# Nanobody substitutions against a bacterial addiction module antitoxin

Target, addiction module antitoxin: MAWKIDYTDTALKQLRGLDKPVARRILDYLDGRVAGSGDPRSAGKALTGPLGGLWRYRVGDYRVVCDIQEGVMRVLVVQIGNRRELYR

Starting nanobody, numbered sequentially along its chain: QVQLQESGGGLVQPGGSLRLSCAASGFIDEDSVIYWVRQAPEKGLEWVSTIEWGDGSAYYKDSVKGRFTVSRDNAKNTLYLQMNSLKPEDAAQYYCARYDLDDDGDAYRGQGTQVTVSS

Predicted structure:
Amino acid sequence: MAWKIDYTDTALKQLRGLDKPVARRILDYLDGRVAGSGDPRSAGKALTGPLGGLWRYRVGDYRVVCDIQEGVMRVLVVQIGNRRELYR
Amino acid sequence: QVQLQESGGGLVQPGGSLRLSCAASGFIDEDSVIYWVRQAPEKGLEWVSTIEWGDGSAYYKDSVKGRFTVSRDNAKNTLYLQMNSLKPEDAAQYYCARYDLDDDGDAYRGQGTQVTVSS
Repeated sequence: MAWKIDYTDTALKQLRGLDKPVARRILDYLDGRVAGSGDPRSAGKALTGPLGGLWRYRVGDYRVVCDIQEGVMRVLVVQIGNRRELYR
Repeated sequence: QVQLQESGGGLVQPGGSLRLSCAASGFIDEDSVIYWVRQAPEKGLEWVSTIEWGDGSAYYKDSVKGRFTVSRDNAKNTLYLQMNSLKPEDAAQYYCARYDLDDDGDAYRGQGTQVTVSS
């Protein structure tokens, strides 16, 4: 019932690099839709290939990559970023 | 196309050390996140550490924290995973991988490198 959202140092750095309203939207999504829902897998999708077992949420143009740890009811945010248009 | 190639695996005794390499061919953006991932026999893939390509900021799963260190050599376009105090449970095929935000979940990795810890 009480899922916890935790962040790696990398994810915290990425979050601090976002505009304040964007960061708030991501934090609200994770606290509400992910942790507050009681089932973190009810949104998002699994990654495939060598990163299989990680989970990904979409928040606007941003992607939030997480490690869902059922045994301890923890969602660890590993990476946050948006699509990169400059290097296409 | 960026390619990642792992090397440096081998056989060590418990308590020993190894340094793995992840050589990149091609351009990697400074804000790219590279994962070190491992797969033991009969187990799924487990990420063990991440590193941001540009500044070398790293994070470690609890199971390897304090024993593993990730670093970067800008001149060689290469990442390293220094593994100290190795345990039998660290034995696995190790890969470096990159999540591509533009492809929404695609990842790139090499063929991996085997680490064996013999008790």

Every structure and binding effect described here is a computational prediction, not a measurement.

## Y99E

Problem: Binder Y99, in CDR3, rests against target L47, L51 and V65. What happens when it becomes glutamate?

Solution: Predicted binding is much weaker, and no reliable pose emerges. The likely reason is that a charged carboxylate is costly to bury among these hydrophobic side chains. The starting design remains the running best.

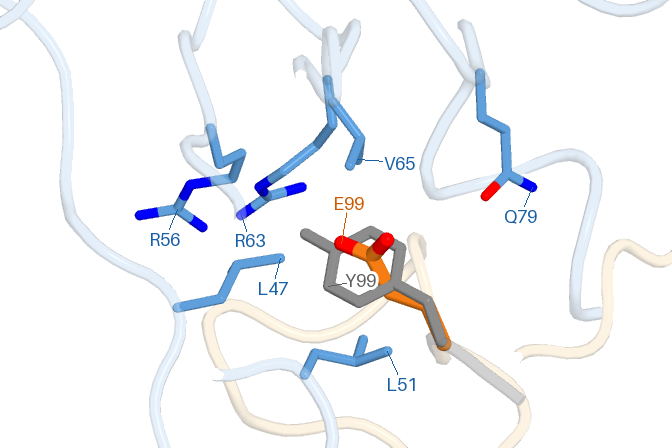
Y99E with target L47, L51 and V65, showing the old side chain in gray, the new one in orange and target residues in blue. Each close-up shows one of several predicted models, with close polar atoms joined by dashes; the description keeps to bonds found in a majority of the models.

## S32D+Y99Q

Problem: Binder S32, in CDR1, has no steady target contact, while Y99 covers target L47, L51 and V65. How do aspartate at 32 and glutamine at 99 fare?

Solution: This variant is expected to be a much weaker binder, and its placement is uncertain. Even uncharged glutamine may be too polar for the hydrophobic patch, although S32D could share the blame.

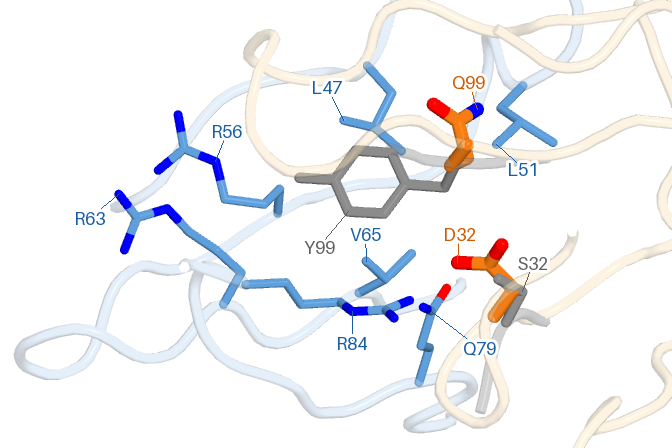
S32D+Y99Q laid onto the earlier pose, with target L47, L51, V65 and R84.

## V33Y

Problem: Binder V33, in CDR1, sits against target Q79. What does tyrosine do in its place?

Solution: Predicted binding becomes much weaker. There is no dependable pose to inspect, but the large ring plausibly overfills a space that suits valine.

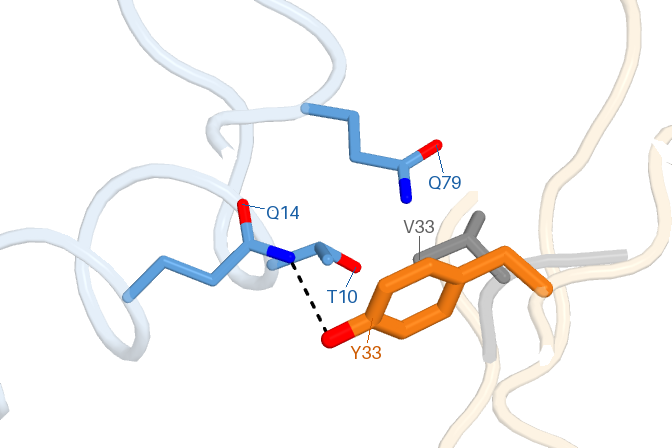
V33Y with target T10, Q14 and Q79.

## A97E

Problem: Binder A97, at the base of CDR3, touches target P50 and L51. What follows from substituting glutamate?

Solution: A much weaker binder is expected, with no convincing placement on the target. Glutamate probably brings too much bulk and charge to a close, nonpolar contact.

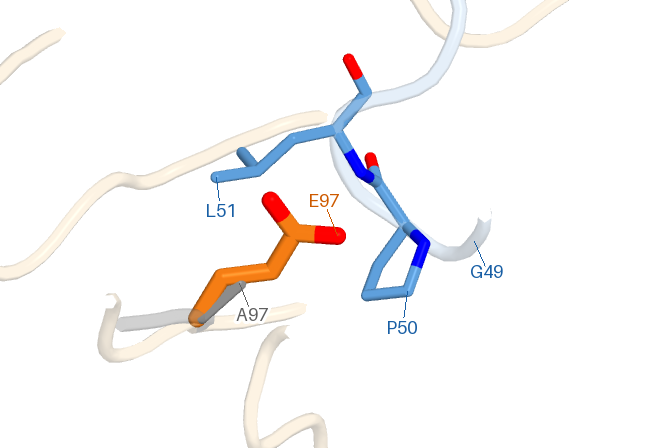
A97E laid onto the earlier pose, with target G49, P50 and L51.

## F27W+T50W

Problem: Binder F27, in CDR1, has no regular target partner, and T50, in CDR2, just grazes target T10 and V78. What if both become tryptophan?

Solution: Predicted binding is far weaker, and the pose is unresolved. Crowding at binder position 50 is a reasonable guess, since even threonine reaches the target, but the two substitutions are not tested separately.

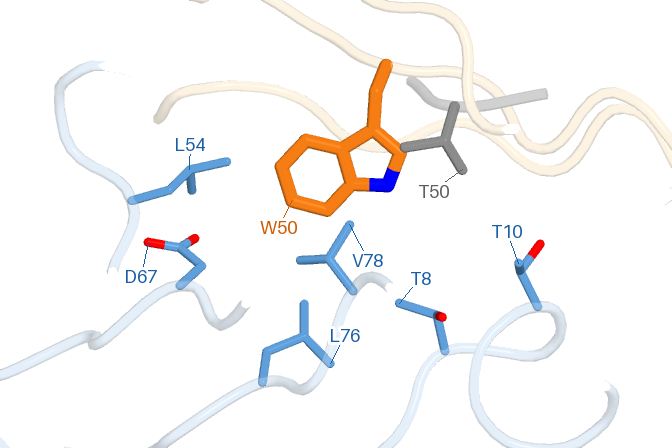
T50W with target T8, T10, L54, L76 and V78.

## G105F

Problem: Binder G105, in CDR3, lightly brushes target L47 and T48. What is the effect of phenylalanine here?

Solution: Predicted binding is stronger, and G105F enters the running best. The new residue only skims target T48, so the contacts do not explain the gain.

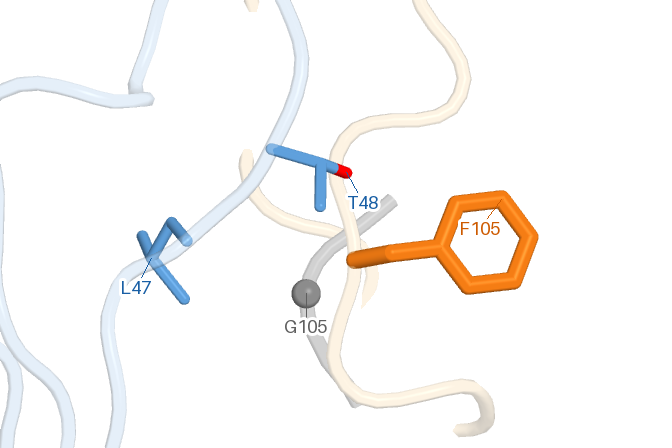
G105F with target L47 and T48.

## V33N+Y59L

Problem: Binder V33 touches target Q79, and binder Y59, in CDR2, lies against target T8 and L76. How do asparagine at 33 and leucine at 59 compare?

Solution: The pair is expected to make a much weaker binder and yields no trustworthy pose. Either substitution could disturb the packing, one by adding polarity and the other by removing a ring.

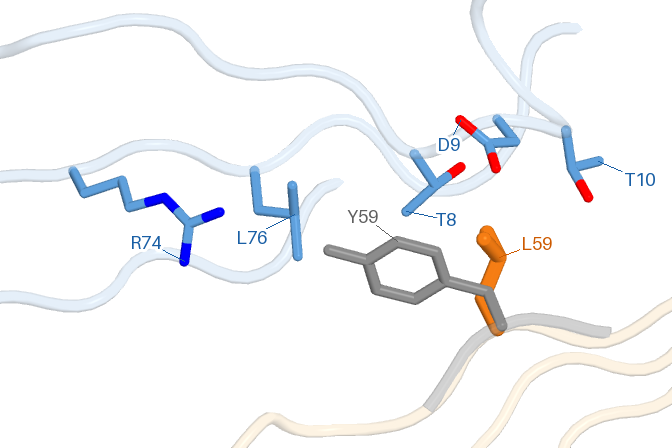
Y59L from the paired variant, laid onto the earlier pose, with target T8, T10 and L76.

## Y59L

Problem: Binder Y59 contacts target T8 and L76. What happens when leucine replaces it and binder V33 is left alone?

Solution: Predicted binding is again much weaker, with no settled pose, so Y59L is enough to cause a large loss. Leucine may fail to reproduce the ring's packing while offering no polar group to the target's nearby threonines.

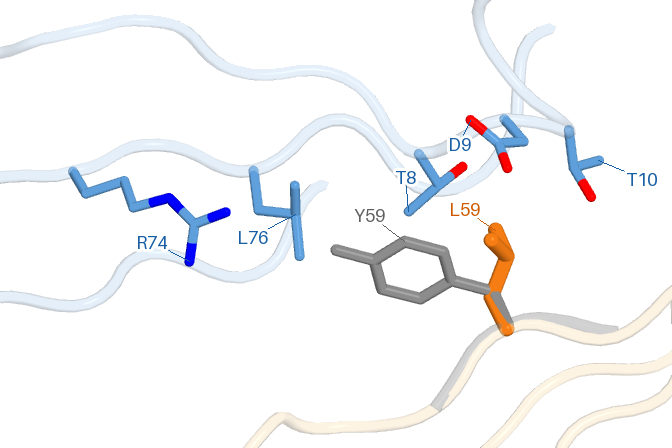
Y59L laid onto the earlier pose, with target T8, D9, T10 and L76.

## E52S+D106S

Problem: Binder E52, in CDR2, touches and hydrogen-bonds to target T10 and forms a salt bridge with target K13. Binder D106, in CDR3, grazes target T48, G49 and P50. What if both become serine?

Solution: Predicted binding is about the same, and the running best stays. S52 only brushes target T10, and S106 target T48. Binder S57 gains a hydrogen bond to target T10, and binder R109 replaces Y108 against target P50. Binder W47 and K61 lose their polar links to target D67. These gains and losses may roughly cancel.

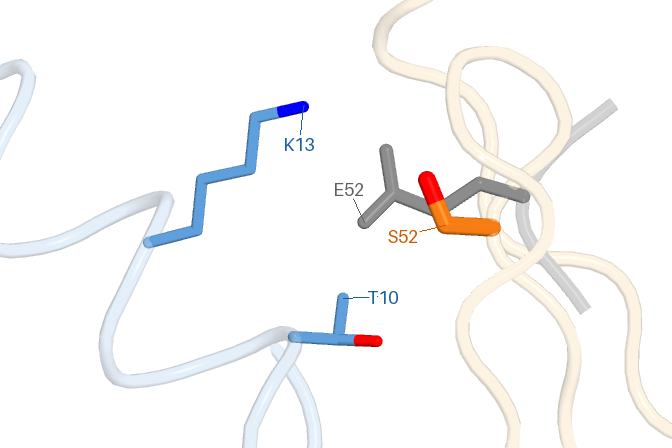
E52S with target T10 and K13.

## Y59R+L101F

Problem: Binder Y59 meets target T8 and L76, while binder L101, in CDR3, rests on target G81. What do arginine at 59 and phenylalanine at 101 do?

Solution: This variant is expected to be a far weaker binder and cannot be placed reliably. The sensitivity seen with Y59L makes arginine a suspect, but the pair does not isolate it.

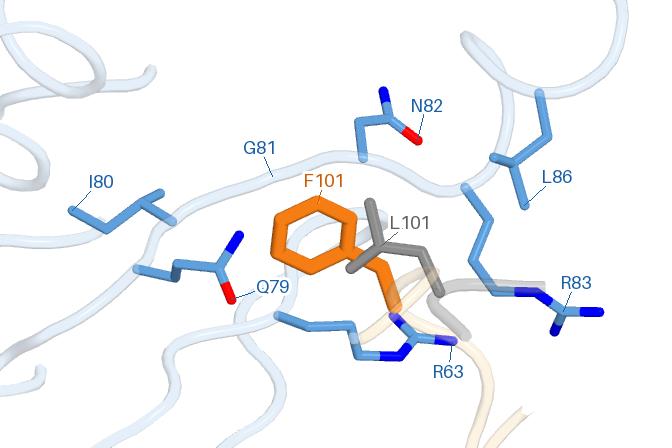
L101F with target R63, Q79, G81, N82 and R83.

## S32T+Y59N

Problem: Binder S32 makes no consistent contact, and Y59 lies on target T8 and L76. What is the result of threonine at 32 and asparagine at 59?

Solution: Predicted binding is much stronger, and both substitutions join the running best. N59 still touches target T8 and adds hydrogen bonds to the backbone of target D9 and T10 and to the T10 side chain. Binder T32 has no steady partner. Elsewhere, binder L45 reaches target G52, binder D103 takes over from D104 at target R56, and binder E52 loses its hydrogen bond to target T10. A short amide seems well matched to this polar edge, although S32T may also contribute.

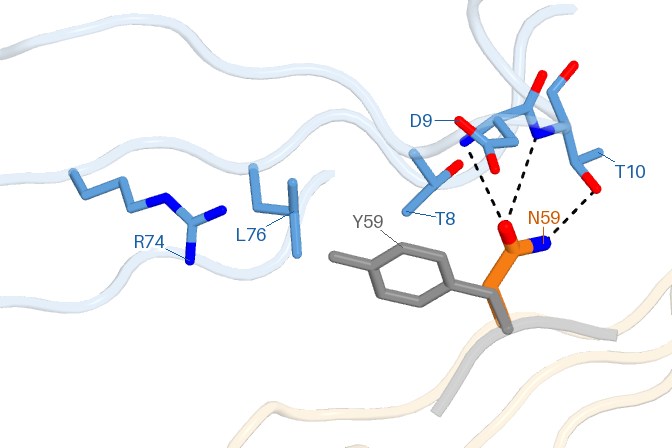
Y59N with target T8, D9 and T10.

## Y99L+F105L

Problem: Binder Y99 now contacts target L47, R56 and V65, and binder F105 skims target T48. What happens with leucine at both positions?

Solution: Predicted binding is essentially unchanged, and neither substitution is kept. L99 sits against target L47 and L51, binder L105 has no steady contact, and binder E52 regains its hydrogen bond to target T10. Set beside the glutamate and glutamine variants, this suggests that position 99 needs hydrophobic bulk more than a ring.

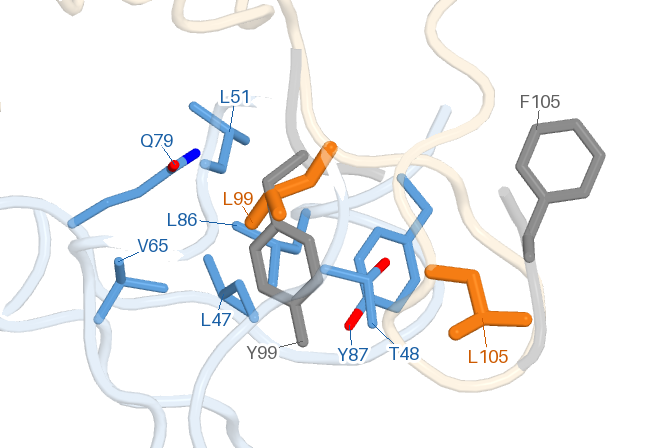
Y99L+F105L with target L47, T48, L51 and V65.

## Y35N+E52S

Problem: Binder Y35, in CDR1, lies against target L51, L54 and V78 and hydrogen-bonds to target Q79. Binder E52 touches target T10 and pairs with target K13. How do asparagine at 35 and serine at 52 fare?

Solution: A much weaker binder is expected. N35 retains only target L51, and S52 has no lasting contact. Binder D103 loses salt bridges to target R56 and R63, though binder T50 and N59 gain packing against target V78 and T10, respectively. Since E52S is tolerated alongside D106S, losing the tyrosine ring is the likelier cause.

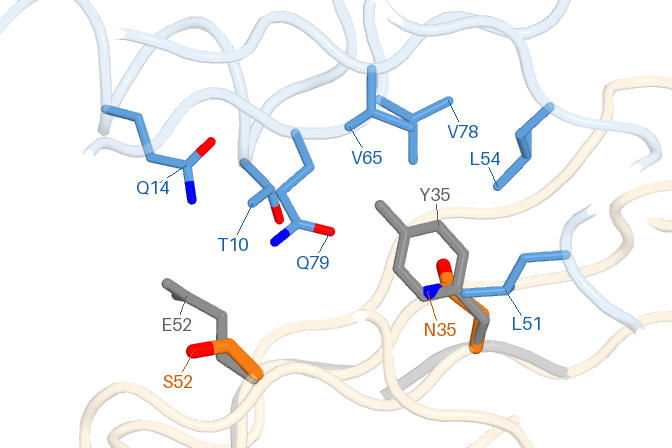
Y35N+E52S with target T10, L51, L54, V78 and Q79.

## D29S+L101F

Problem: Binder D29, in CDR1, forms a salt bridge with target R84, and binder L101 now touches target R63, G81 and N82. What follows from serine at 29 and phenylalanine at 101?

Solution: This variant is expected to be a stronger binder and becomes the running best. S29 gives up the salt bridge, while F101 keeps leucine's partners and adds target Q79 and R83. Binder E52 also recovers its hydrogen bond to target T10. The broad ring may cover this surface more fully, though neither substitution is tested alone. The result also points toward Y59R as the trouble in Y59R+L101F.

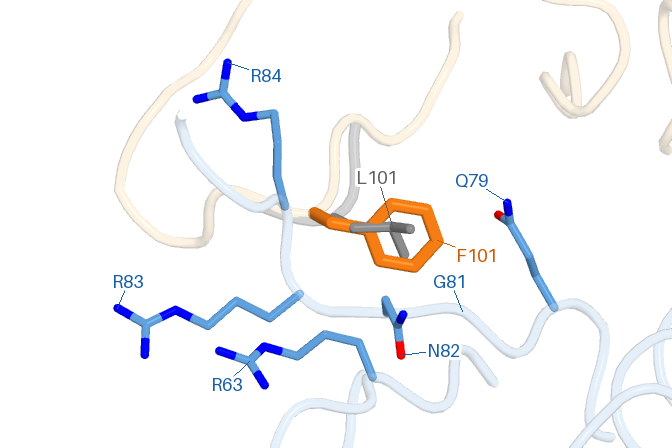
L101F with target R63, Q79, G81, N82, R83 and R84.

## Y108F

Problem: Binder Y108, in CDR3, leans on target P50. What does removing its hydroxyl do?

Solution: Predicted binding is weaker. F108 has no steady target contact, binder A97 now touches target P50, and the salt bridge to target R56 passes from binder D103 to D104. The hydroxyl may help position the ring, although it shows no hydrogen bond to the target.

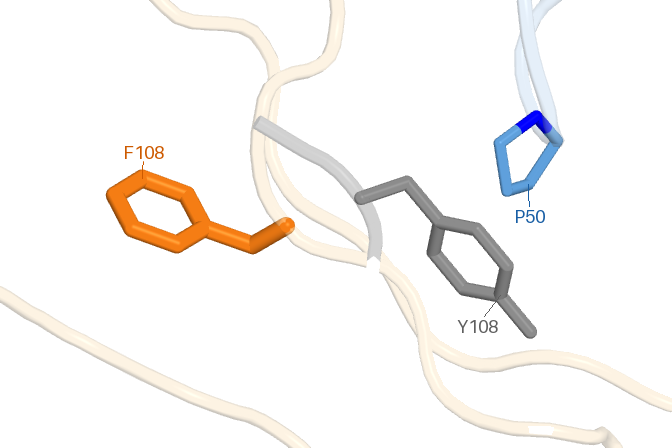
Y108F with target P50.

## N59K+F101Q

Problem: Binder N59 touches target T8 and hydrogen-bonds to target T10 and the D9 backbone. Binder F101 covers target R63, Q79, G81, N82 and R83. What if they become lysine and glutamine, respectively?

Solution: Predicted binding is far weaker, and no credible pose is found. Lysine probably cannot reproduce the amide's hydrogen bonds, and glutamine lacks the ring's broad face. Either could account for the loss.

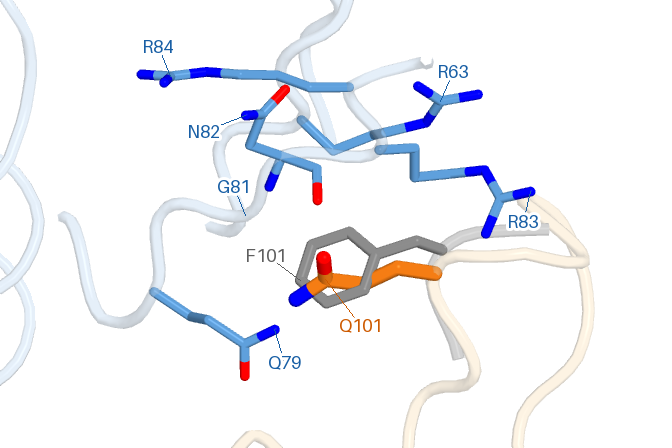
F101Q with target R63, Q79, G81, N82 and R83.

## Y35L

Problem: Binder Y35 contacts target L51, L54, V78 and Q79, with a hydrogen bond to Q79. How does leucine compare?

Solution: The variant is expected to be a weaker binder. L35 reaches only target L51, although binder Y99 picks up target L51 and binder F101 picks up target I80. Hydrophobicity alone seems insufficient here, as leucine, like asparagine, lacks tyrosine's reach.

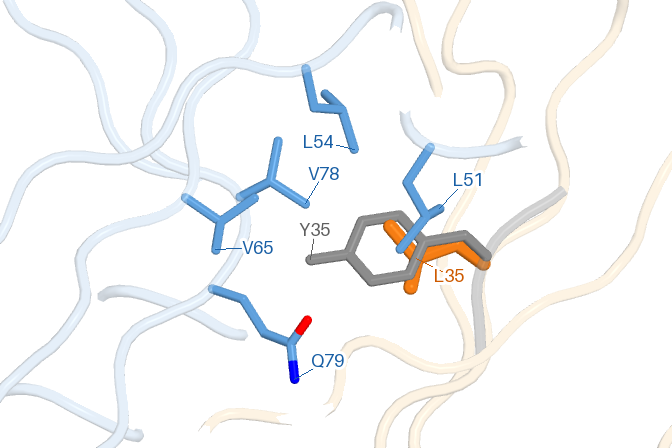
Y35L with target L51, L54, V78 and Q79.

## E52S+N59Y

Problem: Binder E52 hydrogen-bonds to target T10 and pairs with target K13, while binder N59 engages target T8, D9 and T10. What happens with serine at 52 and tyrosine back at 59?

Solution: Predicted binding is much weaker. Y59 rests on target T8 and L76 without asparagine's hydrogen bonds, and S52 only grazes target T10. Among other shifts, binder S57 gains a hydrogen bond to target T10, while binder D62 and Y95 lose target R74 and P50, respectively. Given the earlier tolerance of E52S and the gain with S32T+Y59N, losing N59 is the likeliest explanation, though it is not isolated.

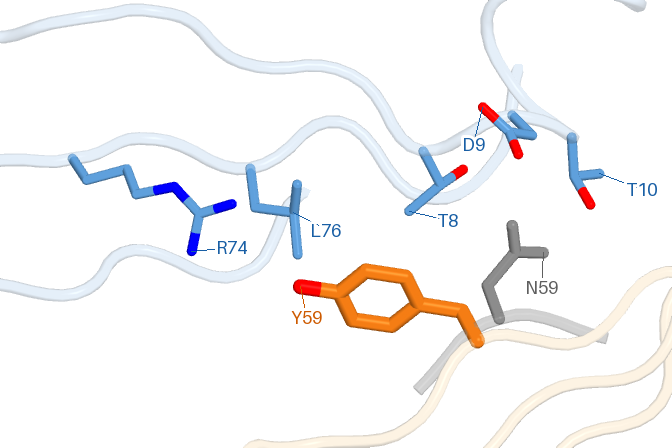
N59Y with target T8, D9, T10, R74 and L76.

## D103N

Problem: Binder D103, in CDR3, lies against target R56 and forms salt bridges with target R56, R58 and R63. What is the effect of neutral asparagine?

Solution: Predicted binding stays about level, and the running best is retained. N103 has no steady contact, but binder D104 now pairs with target R56. This neighbouring acid may make up for the lost charge.

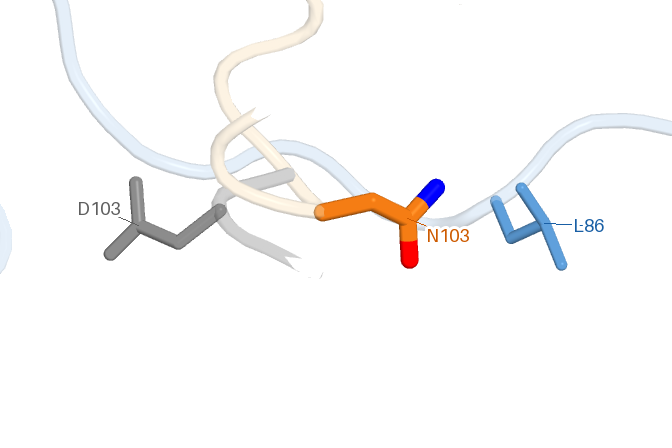
D103N with target L86, the old binder laid onto the new pose.

## The overall best design

The best design carries D29S+S32T+Y59N+L101F+G105F. It is expected to be a much stronger binder than the starting nanobody, and its interface is predicted with confidence.

Final sequence: QVQLQESGGGLVQPGGSLRLSCAASGFISEDTVIYWVRQAPEKGLEWVSTIEWGDGSANYKDSVKGRFTVSRDNAKNTLYLQMNSLKPEDAAQYYCARYDFDDDFDAYRGQGTQVTVSS

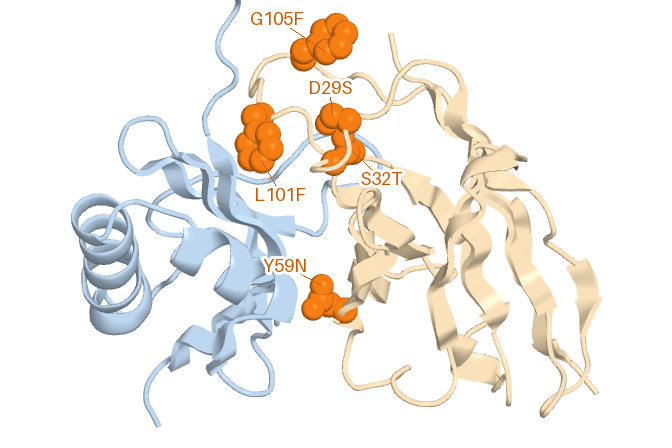
The whole final complex, with the target in pale blue, the binder in pale orange and side chains that differ from the start as orange spheres.

## What this target wants from a binder

The predictions favor nonpolar cover for target L47, P50, L51, L54, V65 and V78. On the binder, that means tyrosine at 35, which also hydrogen-bonds to target Q79, a hydrophobic side chain at 99, a small one at 97, and tyrosine over phenylalanine at 108. Binder framework residues V37, L45, W47 and Y95 add packing, though they are never varied.

Around this core, the predictions favor asparagine at binder position 59, hydrogen-bonding to target D9 and T10, and phenylalanine at 101, lying across target R63, Q79 and G81 to R83. Both preferences are inferred from paired substitutions. Phenylalanine is also favored over glycine at 105, for no evident reason.

Acidic binder residues meet target K13, R56, R58, R63 and R74, but some individual salt bridges appear dispensable. The changes to avoid are charge at binder positions 97 and 99, a smaller side chain at 35, a large ring at 33 and leucine at 59. With less certainty, the predictions also disfavor tryptophan at 50, long basic side chains at 59, and glutamine at 99 or 101.